User: What surface does this nanobody cover on its target, a DUF1877 family protein from Streptomyces?

Target: MSLLVEVFVREPDGKRRILDVPDGVYQSGGFESWRTTVWGSEFVRSLGARFLPVLAEDDLYVEAEDVPGFQREVALLRSRLDEFAHGTHRPRTVEEHRHQIDTRLRIIEESSRKALEIGGGVLIW

Starting binder: EVQLVESGGGLVQPGRSLTLSCAASGFTIWDQYMGWYRQAPGKQRELVAAILLNSTAYADSVKGRFTISRDNAKNSIYLQMNSLRPEDTALYYCARRQTAGIKHVYVWGQGTQVTVSS

Here is the predicted structure of the unmutated complex.
Amino acid sequence: MSLLVEVFVREPDGKRRILDVPDGVYQSGGFESWRTTVWGSEFVRSLGARFLPVLAEDDLYVEAEDVPGFQREVALLRSRLDEFAHGTHRPRTVEEHRHQIDTRLRIIEESSRKALEIGGGVLIW
Amino acid sequence: EVQLVESGGGLVQPGRSLTLSCAASGFTIWDQYMGWYRQAPGKQRELVAAILLNSTAYADSVKGRFTISRDNAKNSIYLQMNSLRPEDTALYYCARRQTAGIKHVYVWGQGTQVTVSS
């Protein structure tokens, strides 16, 4: 089962509502094992990441006020992509692993951009 | 006090459908991470389908065939299983998950057996 990257808004009653995604559009945050092997890896933690490592223990809720900080964290990880791919556990080639990480970082980055535009948050679960 | 009670399992032929139900008591399910898990003989228990708020997720092996749903008025979740295959044979558990990952299913039901056989 893959992690899902969602955008949510807060309704007037304070409850979260996840924005609908059209049929056939899939916003993957990676494999479930990536909670510990990628997002919660020592490499990611060593860079001072505060958001993505939460996935090792829980679902990640990034509220609207935290989205700019989350965007900076994602940008930092993308700037270190080669080190990221070499420094994390991978059952496939470094090149494939790098590509898969980059693809998911781009999905997360796009969802964060949407969240910021509408004053919403990001959920990964 | 917190309980999850599964029902709806049975013996069915391949290609047929079955609906599992899970009634929750002692807590309100509308905003909880709820899931269906299954365990085949000799296999590890695996997550089959999950629901959180208005979003759902599925294991690749059941995507397109199984549908999880929630009825807040009945405080229940359901698993609609279509196009059943012999490999879907398992004990199916309803679960409330407190945290992500493999460690912490907060509450398990007793399970309901689904057997798919000619």

Expert: It covers a patch of strands carrying the target's Glu6, Lys15, Ile18 and Trp125, along with Met1 and Asp59 in loops and Arg35 on a helix. Numbering is sequential along each chain, with no antibody scheme. All structures and outcomes here are computed predictions, untested by experiment.

User: The first trial puts methionine in place of Leu52, a binder CDR2 residue resting on target Trp125. Is the effect on affinity positive, negative, or null?

Expert: Negative, by prediction, so the start remains the baseline, the best design so far. No reliable pose emerges, but branched leucine may fit against the ring better than flexible methionine.

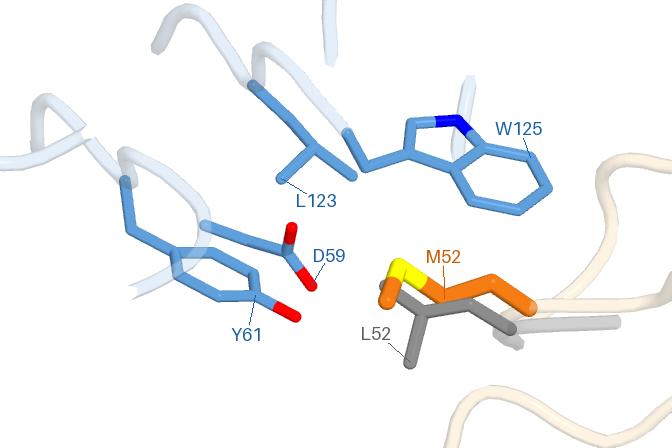
Methionine (orange) in place of binder Leu52 (gray), with target Asp59, Tyr61, Leu123 and Trp125 (blue). Each close-up shows one of several predicted models, with close polar atoms joined by dashes; the text goes by what most predictions agree on, which may be fewer bonds.

User: Binder Ala57 also lies against target Trp125. Would tryptophan in its place hurt the binder's grip?

Expert: Yes, predicted binding is far weaker. The variant cannot be placed with confidence; probably the double ring is too large for the space.

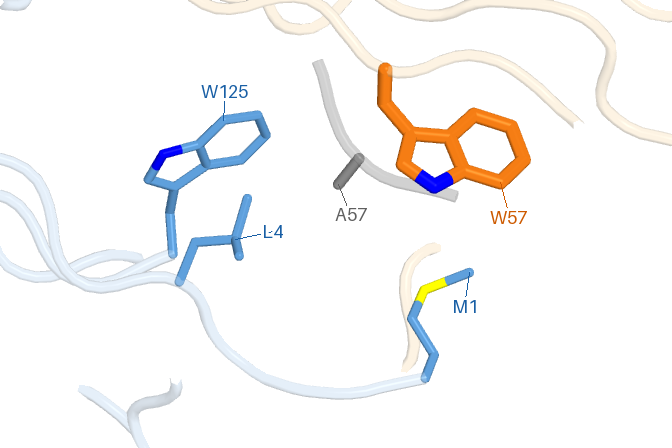
Tryptophan in place of binder Ala57, with target Met1, Leu4 and Trp125.

User: Is glutamine in place of that same Ala57 worth synthesizing for tighter binding?

Expert: Yes, it is predicted to bind better and becomes the baseline. Gln57 keeps the contact with target Trp125, hydrogen bonds to its backbone and reaches target Met1 and Leu4. A slender chain with a polar tip seems to suit this spot. In CDR3, binder Gly101 gains a backbone hydrogen bond to target Asp58, while binder Ala100 leaves target Arg35.

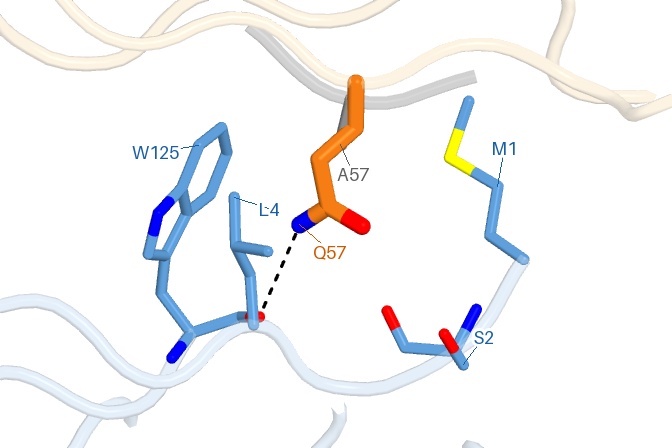
Glutamine in place of binder Ala57, with target Met1, Ser2, Leu4 and Trp125.

User: Evaluate valine in place of binder Thr56, which grazes target Leu4 and Trp125: better, worse, or equivalent?

Expert: Equivalent in the predictions, so threonine stays. Valine is just as peripheral, suggesting the hydroxyl matters little. Binder Leu52 and Thr99 pick up target Leu123 and Glu57 respectively, and binder Gly101 loses its hydrogen bond.

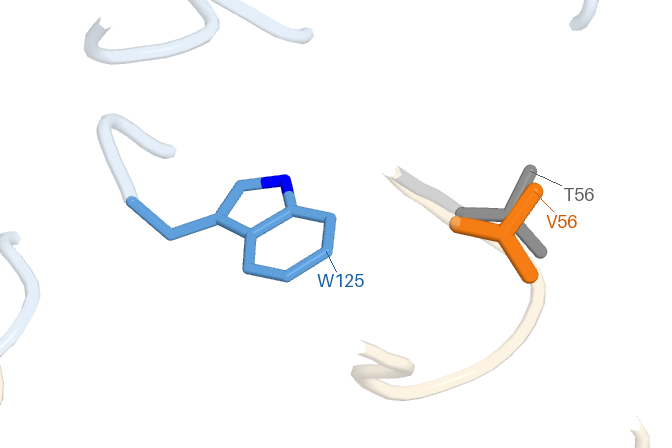
Valine in place of binder Thr56, with target Trp125.

User: In the baseline, the backbone of binder Ala100 hydrogen bonds to target Asp58. Does valine in its place help or hurt?

Expert: It hurts predicted binding. Valine only brushes target Glu57, and binder positions 100 and 101 both lose their bonds to Asp58, though binder Thr99 gains contact with Glu57. The branched side chain may disfavor the loop shape behind those bonds.

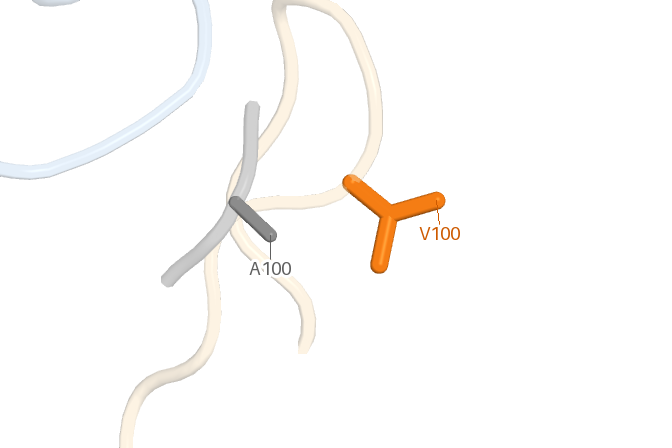
Valine in place of binder Ala100, the old binder overlaid on the new pose, with no target residue near enough to draw.

User: Binder Lys103 touches target Glu57 and sits near target Arg35, another positive charge. Is histidine in its place likely to make the binder stickier?

Expert: No, predicted binding is about unchanged, and lysine stays. Histidine makes no lasting target contact, and binder Gly101 loses its hydrogen bond. Reduced repulsion may offset the lost contacts.

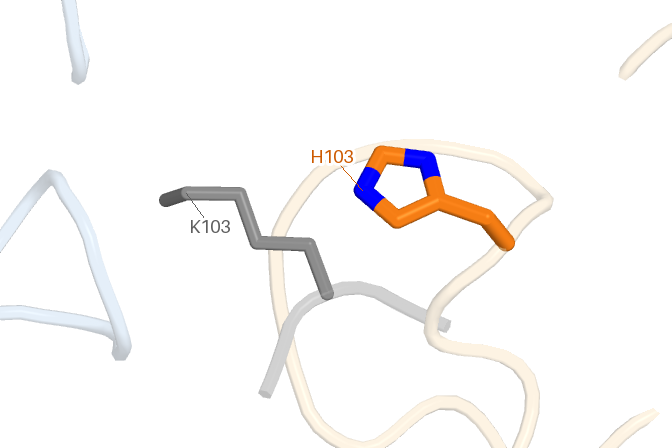
Histidine in place of binder Lys103, the old binder overlaid on the new pose, with no target residue near enough to draw.

User: What is the effect on affinity of tyrosine in place of binder Leu52, which leans on target Trp125?

Expert: Strongly negative, as computed, with no dependable pose. Since methionine also falls short, this position seems to favor leucine's compact shape, and a bulky, polar-tipped ring may fit especially badly.

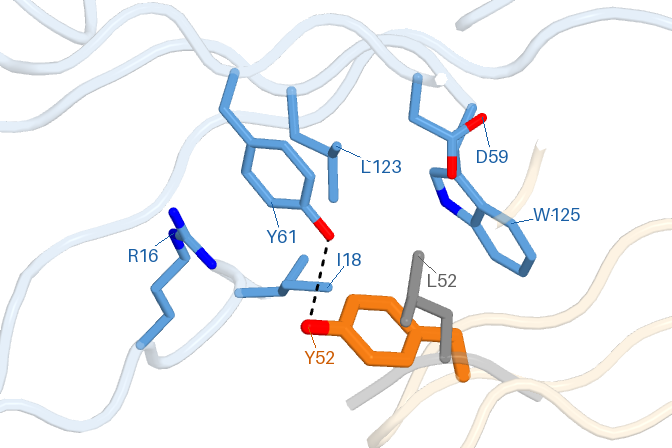
Tyrosine in place of binder Leu52, with target residues including Ile18, Tyr61, Leu123 and Trp125.

User: Binder Gln57 contacts target Met1, Leu4 and Trp125 and bonds to the Trp125 backbone. Would isoleucine in its place hurt the grip?

Expert: Yes, it is expected to weaken binding. Isoleucine touches the same residues, but its side chain cannot hydrogen bond, which suggests glutamine's amide matters. CDR3 contacts change too: binder Gly101 loses its bond, while binder Thr99 meets target Glu57 and Asp58.

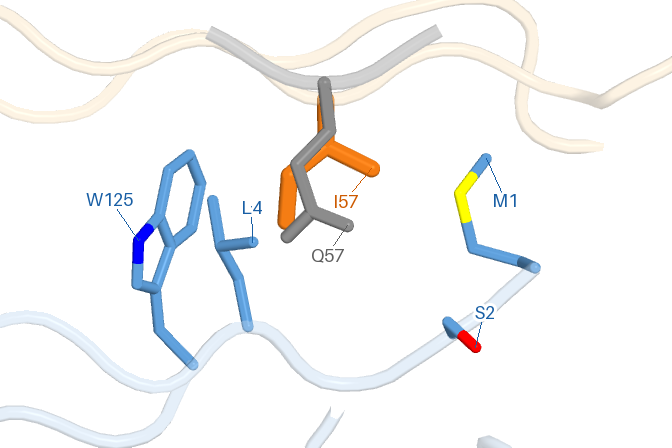
Isoleucine in place of binder Gln57, with target Met1, Ser2, Leu4 and Trp125.

User: Binder Ala59 just reaches target Met1. Is arginine in its place worth synthesizing for tighter binding?

Expert: Probably not; predicted binding looks unchanged, so alanine stays. Arginine also only skims Met1, probably too far out to matter. Binder Leu52 gains target Leu123 and binder Arg97 gains a salt bridge to target Asp59, without evident benefit.

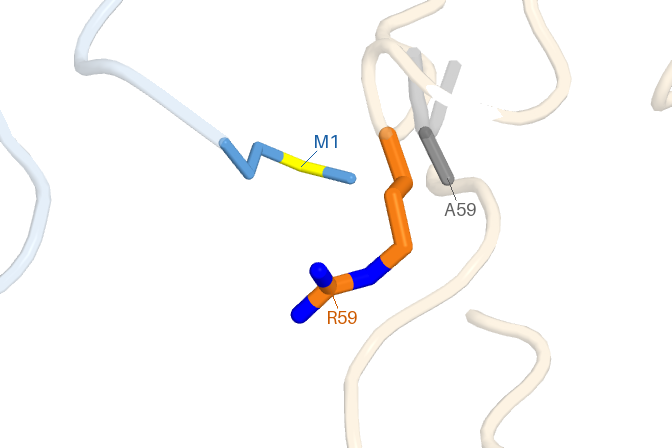
Arginine in place of binder Ala59, with target Met1.

User: Evaluate phenylalanine in place of binder His104, a CDR3 residue with no consistent target contact: better, worse, or equivalent?

Expert: A far better binder by prediction, and the new baseline. Phe104 lies against target Arg35 and Asp58, plausibly because an aromatic face pairs well with arginine's flat, charged group. Binder Leu52 gains target Leu123, binder Arg97 forms a salt bridge with target Asp59, and binder Thr99 hydrogen bonds to the backbone of target Glu57. The binder's Gly101 bond is lost.

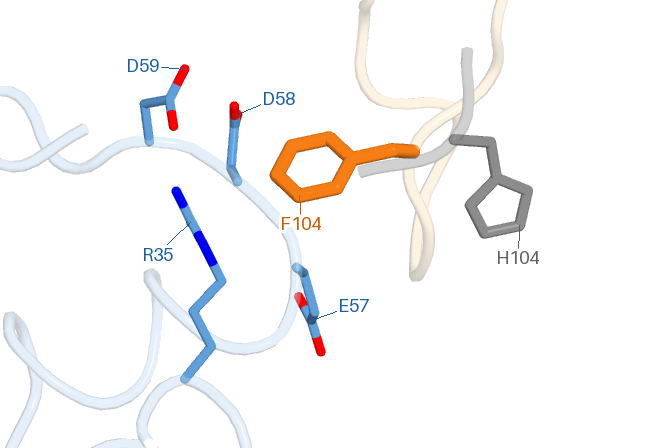
Phenylalanine in place of binder His104, the old binder overlaid on the new pose, with target Arg35, Glu57, Asp58 and Asp59.

User: In CDR1, binder Trp30 rests on target Lys15. Does aspartate in its place help or hurt?

Expert: Neither, as modelled, so tryptophan stays. Aspartate hardly reaches the lysine and forms no salt bridge despite its opposite charge. The lost packing apparently contributes little.

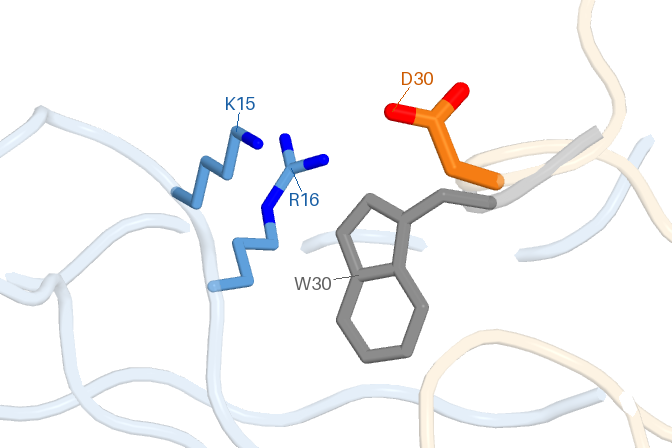
Aspartate in place of binder Trp30, with target Lys15 and Arg16.

User: In this baseline, binder Lys103 has no stable target contact. Is arginine in its place likely to make the binder stickier?

Expert: No, computed binding holds steady, and the edit is dropped. Arginine finds no partner either. Together with the histidine trial, this suggests the position carries little of the interface.

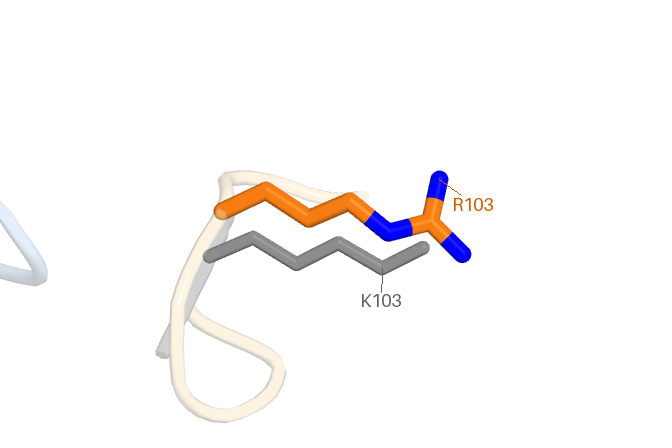
Arginine in place of binder Lys103, with no target residue near enough to draw.

User: Binder Leu53 sits against target Arg16 and Ile18. Is the effect of phenylalanine in its place positive, negative, or null?

Expert: Negative for predicted affinity. The ring keeps those partners and adds target Tyr61 and Leu123, so the contacts do not explain the decline.

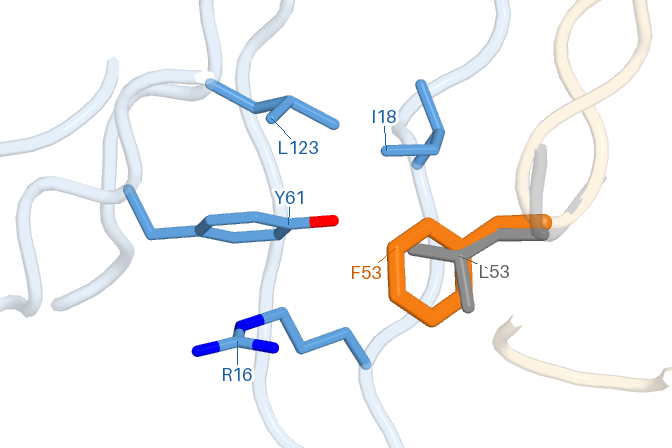
Phenylalanine in place of binder Leu53, with target Arg16, Ile18, Tyr61 and Leu123.

User: Would leucine in place of binder Phe104, which covers target Arg35 and Asp58, hurt the grip?

Expert: Yes, modelled binding weakens. That is despite leucine keeping both partners and adding target Glu57, and binder Arg97 gaining a salt bridge to target Glu32. The site may prefer a side chain both aromatic and nonpolar: leucine lacks the ring, and histidine's is smaller and more polar.

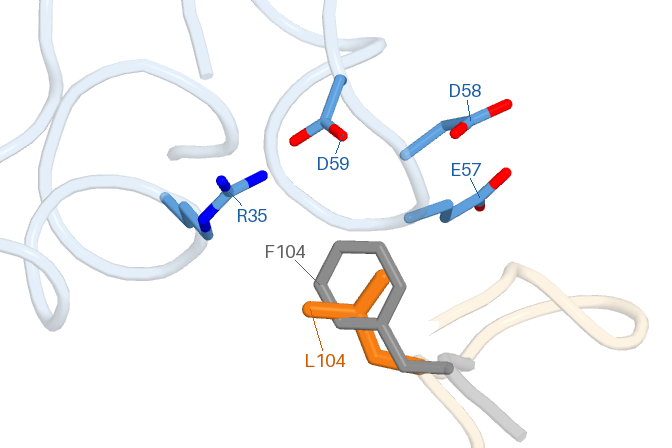
Leucine in place of binder Phe104, with target Arg35, Glu57, Asp58 and Asp59.

User: Binder Ala50 touches target Trp125. Is valine in its place worth making for tighter binding?

Expert: Probably not; predicted binding is much the same, so alanine stays. Valine adds target Met1 while keeping Trp125, but binder Thr99 loses its bond to the backbone of target Glu57. The changes may cancel.

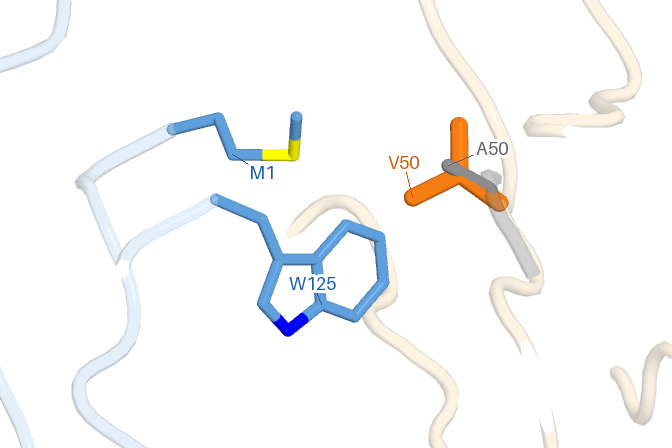
Valine in place of binder Ala50, with target Met1 and Trp125.

User: Binder Ser55 hydrogen bonds to target Glu6 and nestles against target Ile18 and Trp125. Is tryptophan in its place better, worse, or equivalent?

Expert: Far worse, by prediction. There is no trustworthy pose, but tryptophan removes the hydroxyl that can bond to Glu6 and probably overfills a tight space.

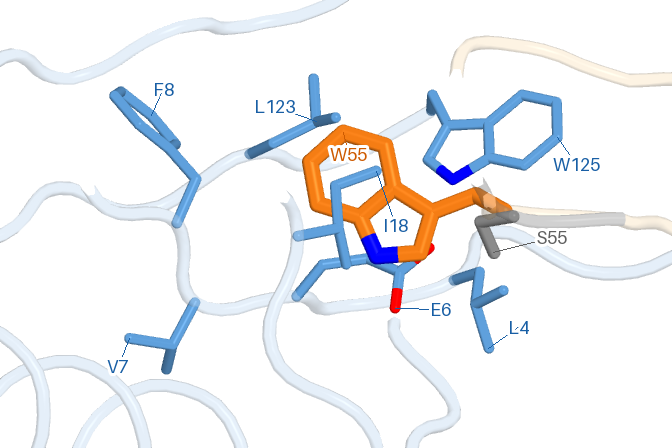
Tryptophan in place of binder Ser55, overlaid on the earlier design's pose, with target residues including Glu6, Ile18 and Trp125.

User: Does tryptophan in place of binder Ala50, against target Trp125, help or hurt?

Expert: It hurts predicted binding greatly, and no convincing pose emerges. The gap seems to have room for alanine or valine but not a large ring.

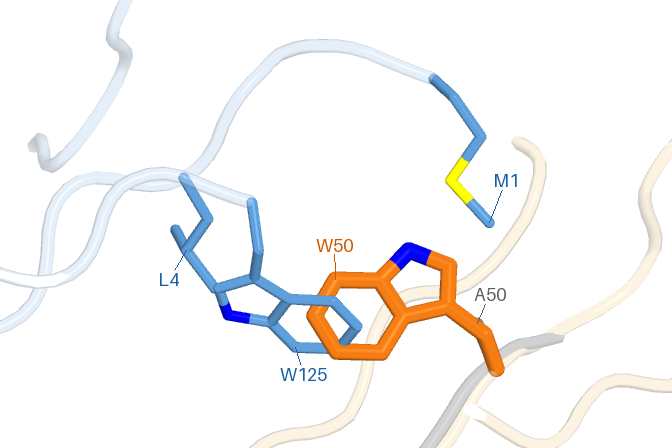
Tryptophan in place of binder Ala50, overlaid on the earlier design's pose, with target Met1, Leu4 and Trp125.

User: Binder Ile102 lightly brushes target Ala56 and Glu57. Is glycine in its place likely to make the binder stickier?

Expert: Yes, it is predicted to be stickier and becomes the baseline. Glycine touches those residues just as lightly, but binder Thr99 gains a hydrogen bond to target Asp58. Glycine's backbone freedom may let CDR3 settle more comfortably.

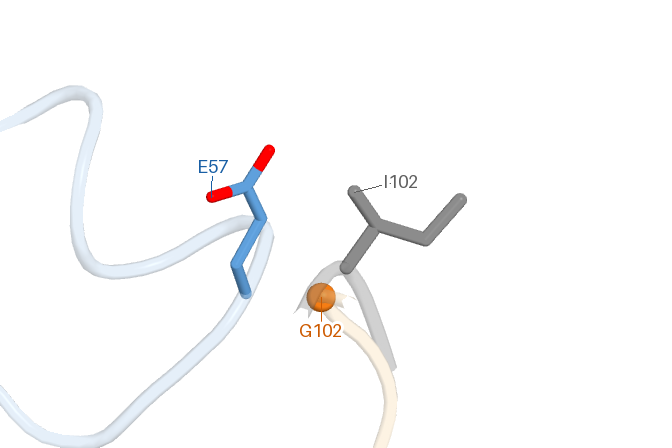
Glycine in place of binder Ile102, with target Glu57.

User: Which design ranks best overall?

Expert: The one with glutamine in place of Ala57, glycine in place of Ile102 and phenylalanine in place of His104. It is predicted to bind far better than the start, with a confidently modelled interface.

Final binder: EVQLVESGGGLVQPGRSLTLSCAASGFTIWDQYMGWYRQAPGKQRELVAAILLNSTQYADSVKGRFTISRDNAKNSIYLQMNSLRPEDTALYYCARRQTAGGKFVYVWGQGTQVTVSS

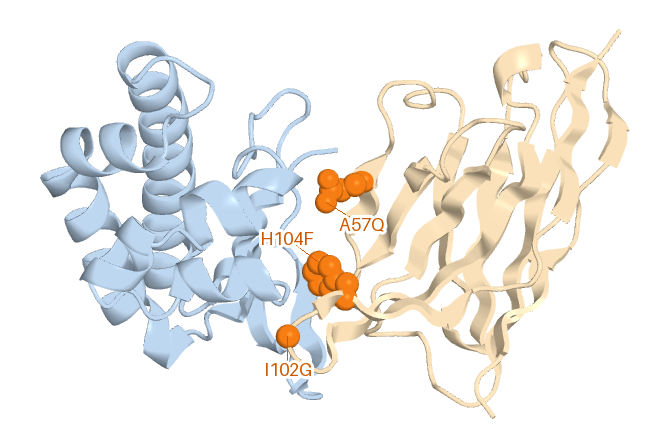
The final complex, target pale blue and binder pale orange, with side chains that differ from the start as orange spheres.

User: What does this target want from a binder?

Expert: The predictions favor a close fit around target Trp125 and Ile18, supplied by binder Tyr33 and CDR2. On the binder, that means a small side chain at 50, leucines at 52 and 53, serine at 55 to bond with target Glu6, and glutamine at 57 to reach the Trp125 backbone. Binder Asn54 bonds to the Ile18 backbone, though neither it nor Tyr33 is varied here.

Around target Arg35, Asp58 and Asp59, they favor phenylalanine at binder position 104 and glycine at 102, with binder Arg97 and Thr99 supplying polar contacts. Binder positions 30, 56, 59 and 103 tolerate the edits tried.

The predictions disfavor large rings at binder positions 50, 52, 53, 55 and 57, valine at 100, and aliphatic substitutes for Gln57 or Phe104, even when the replacement touches more of the target.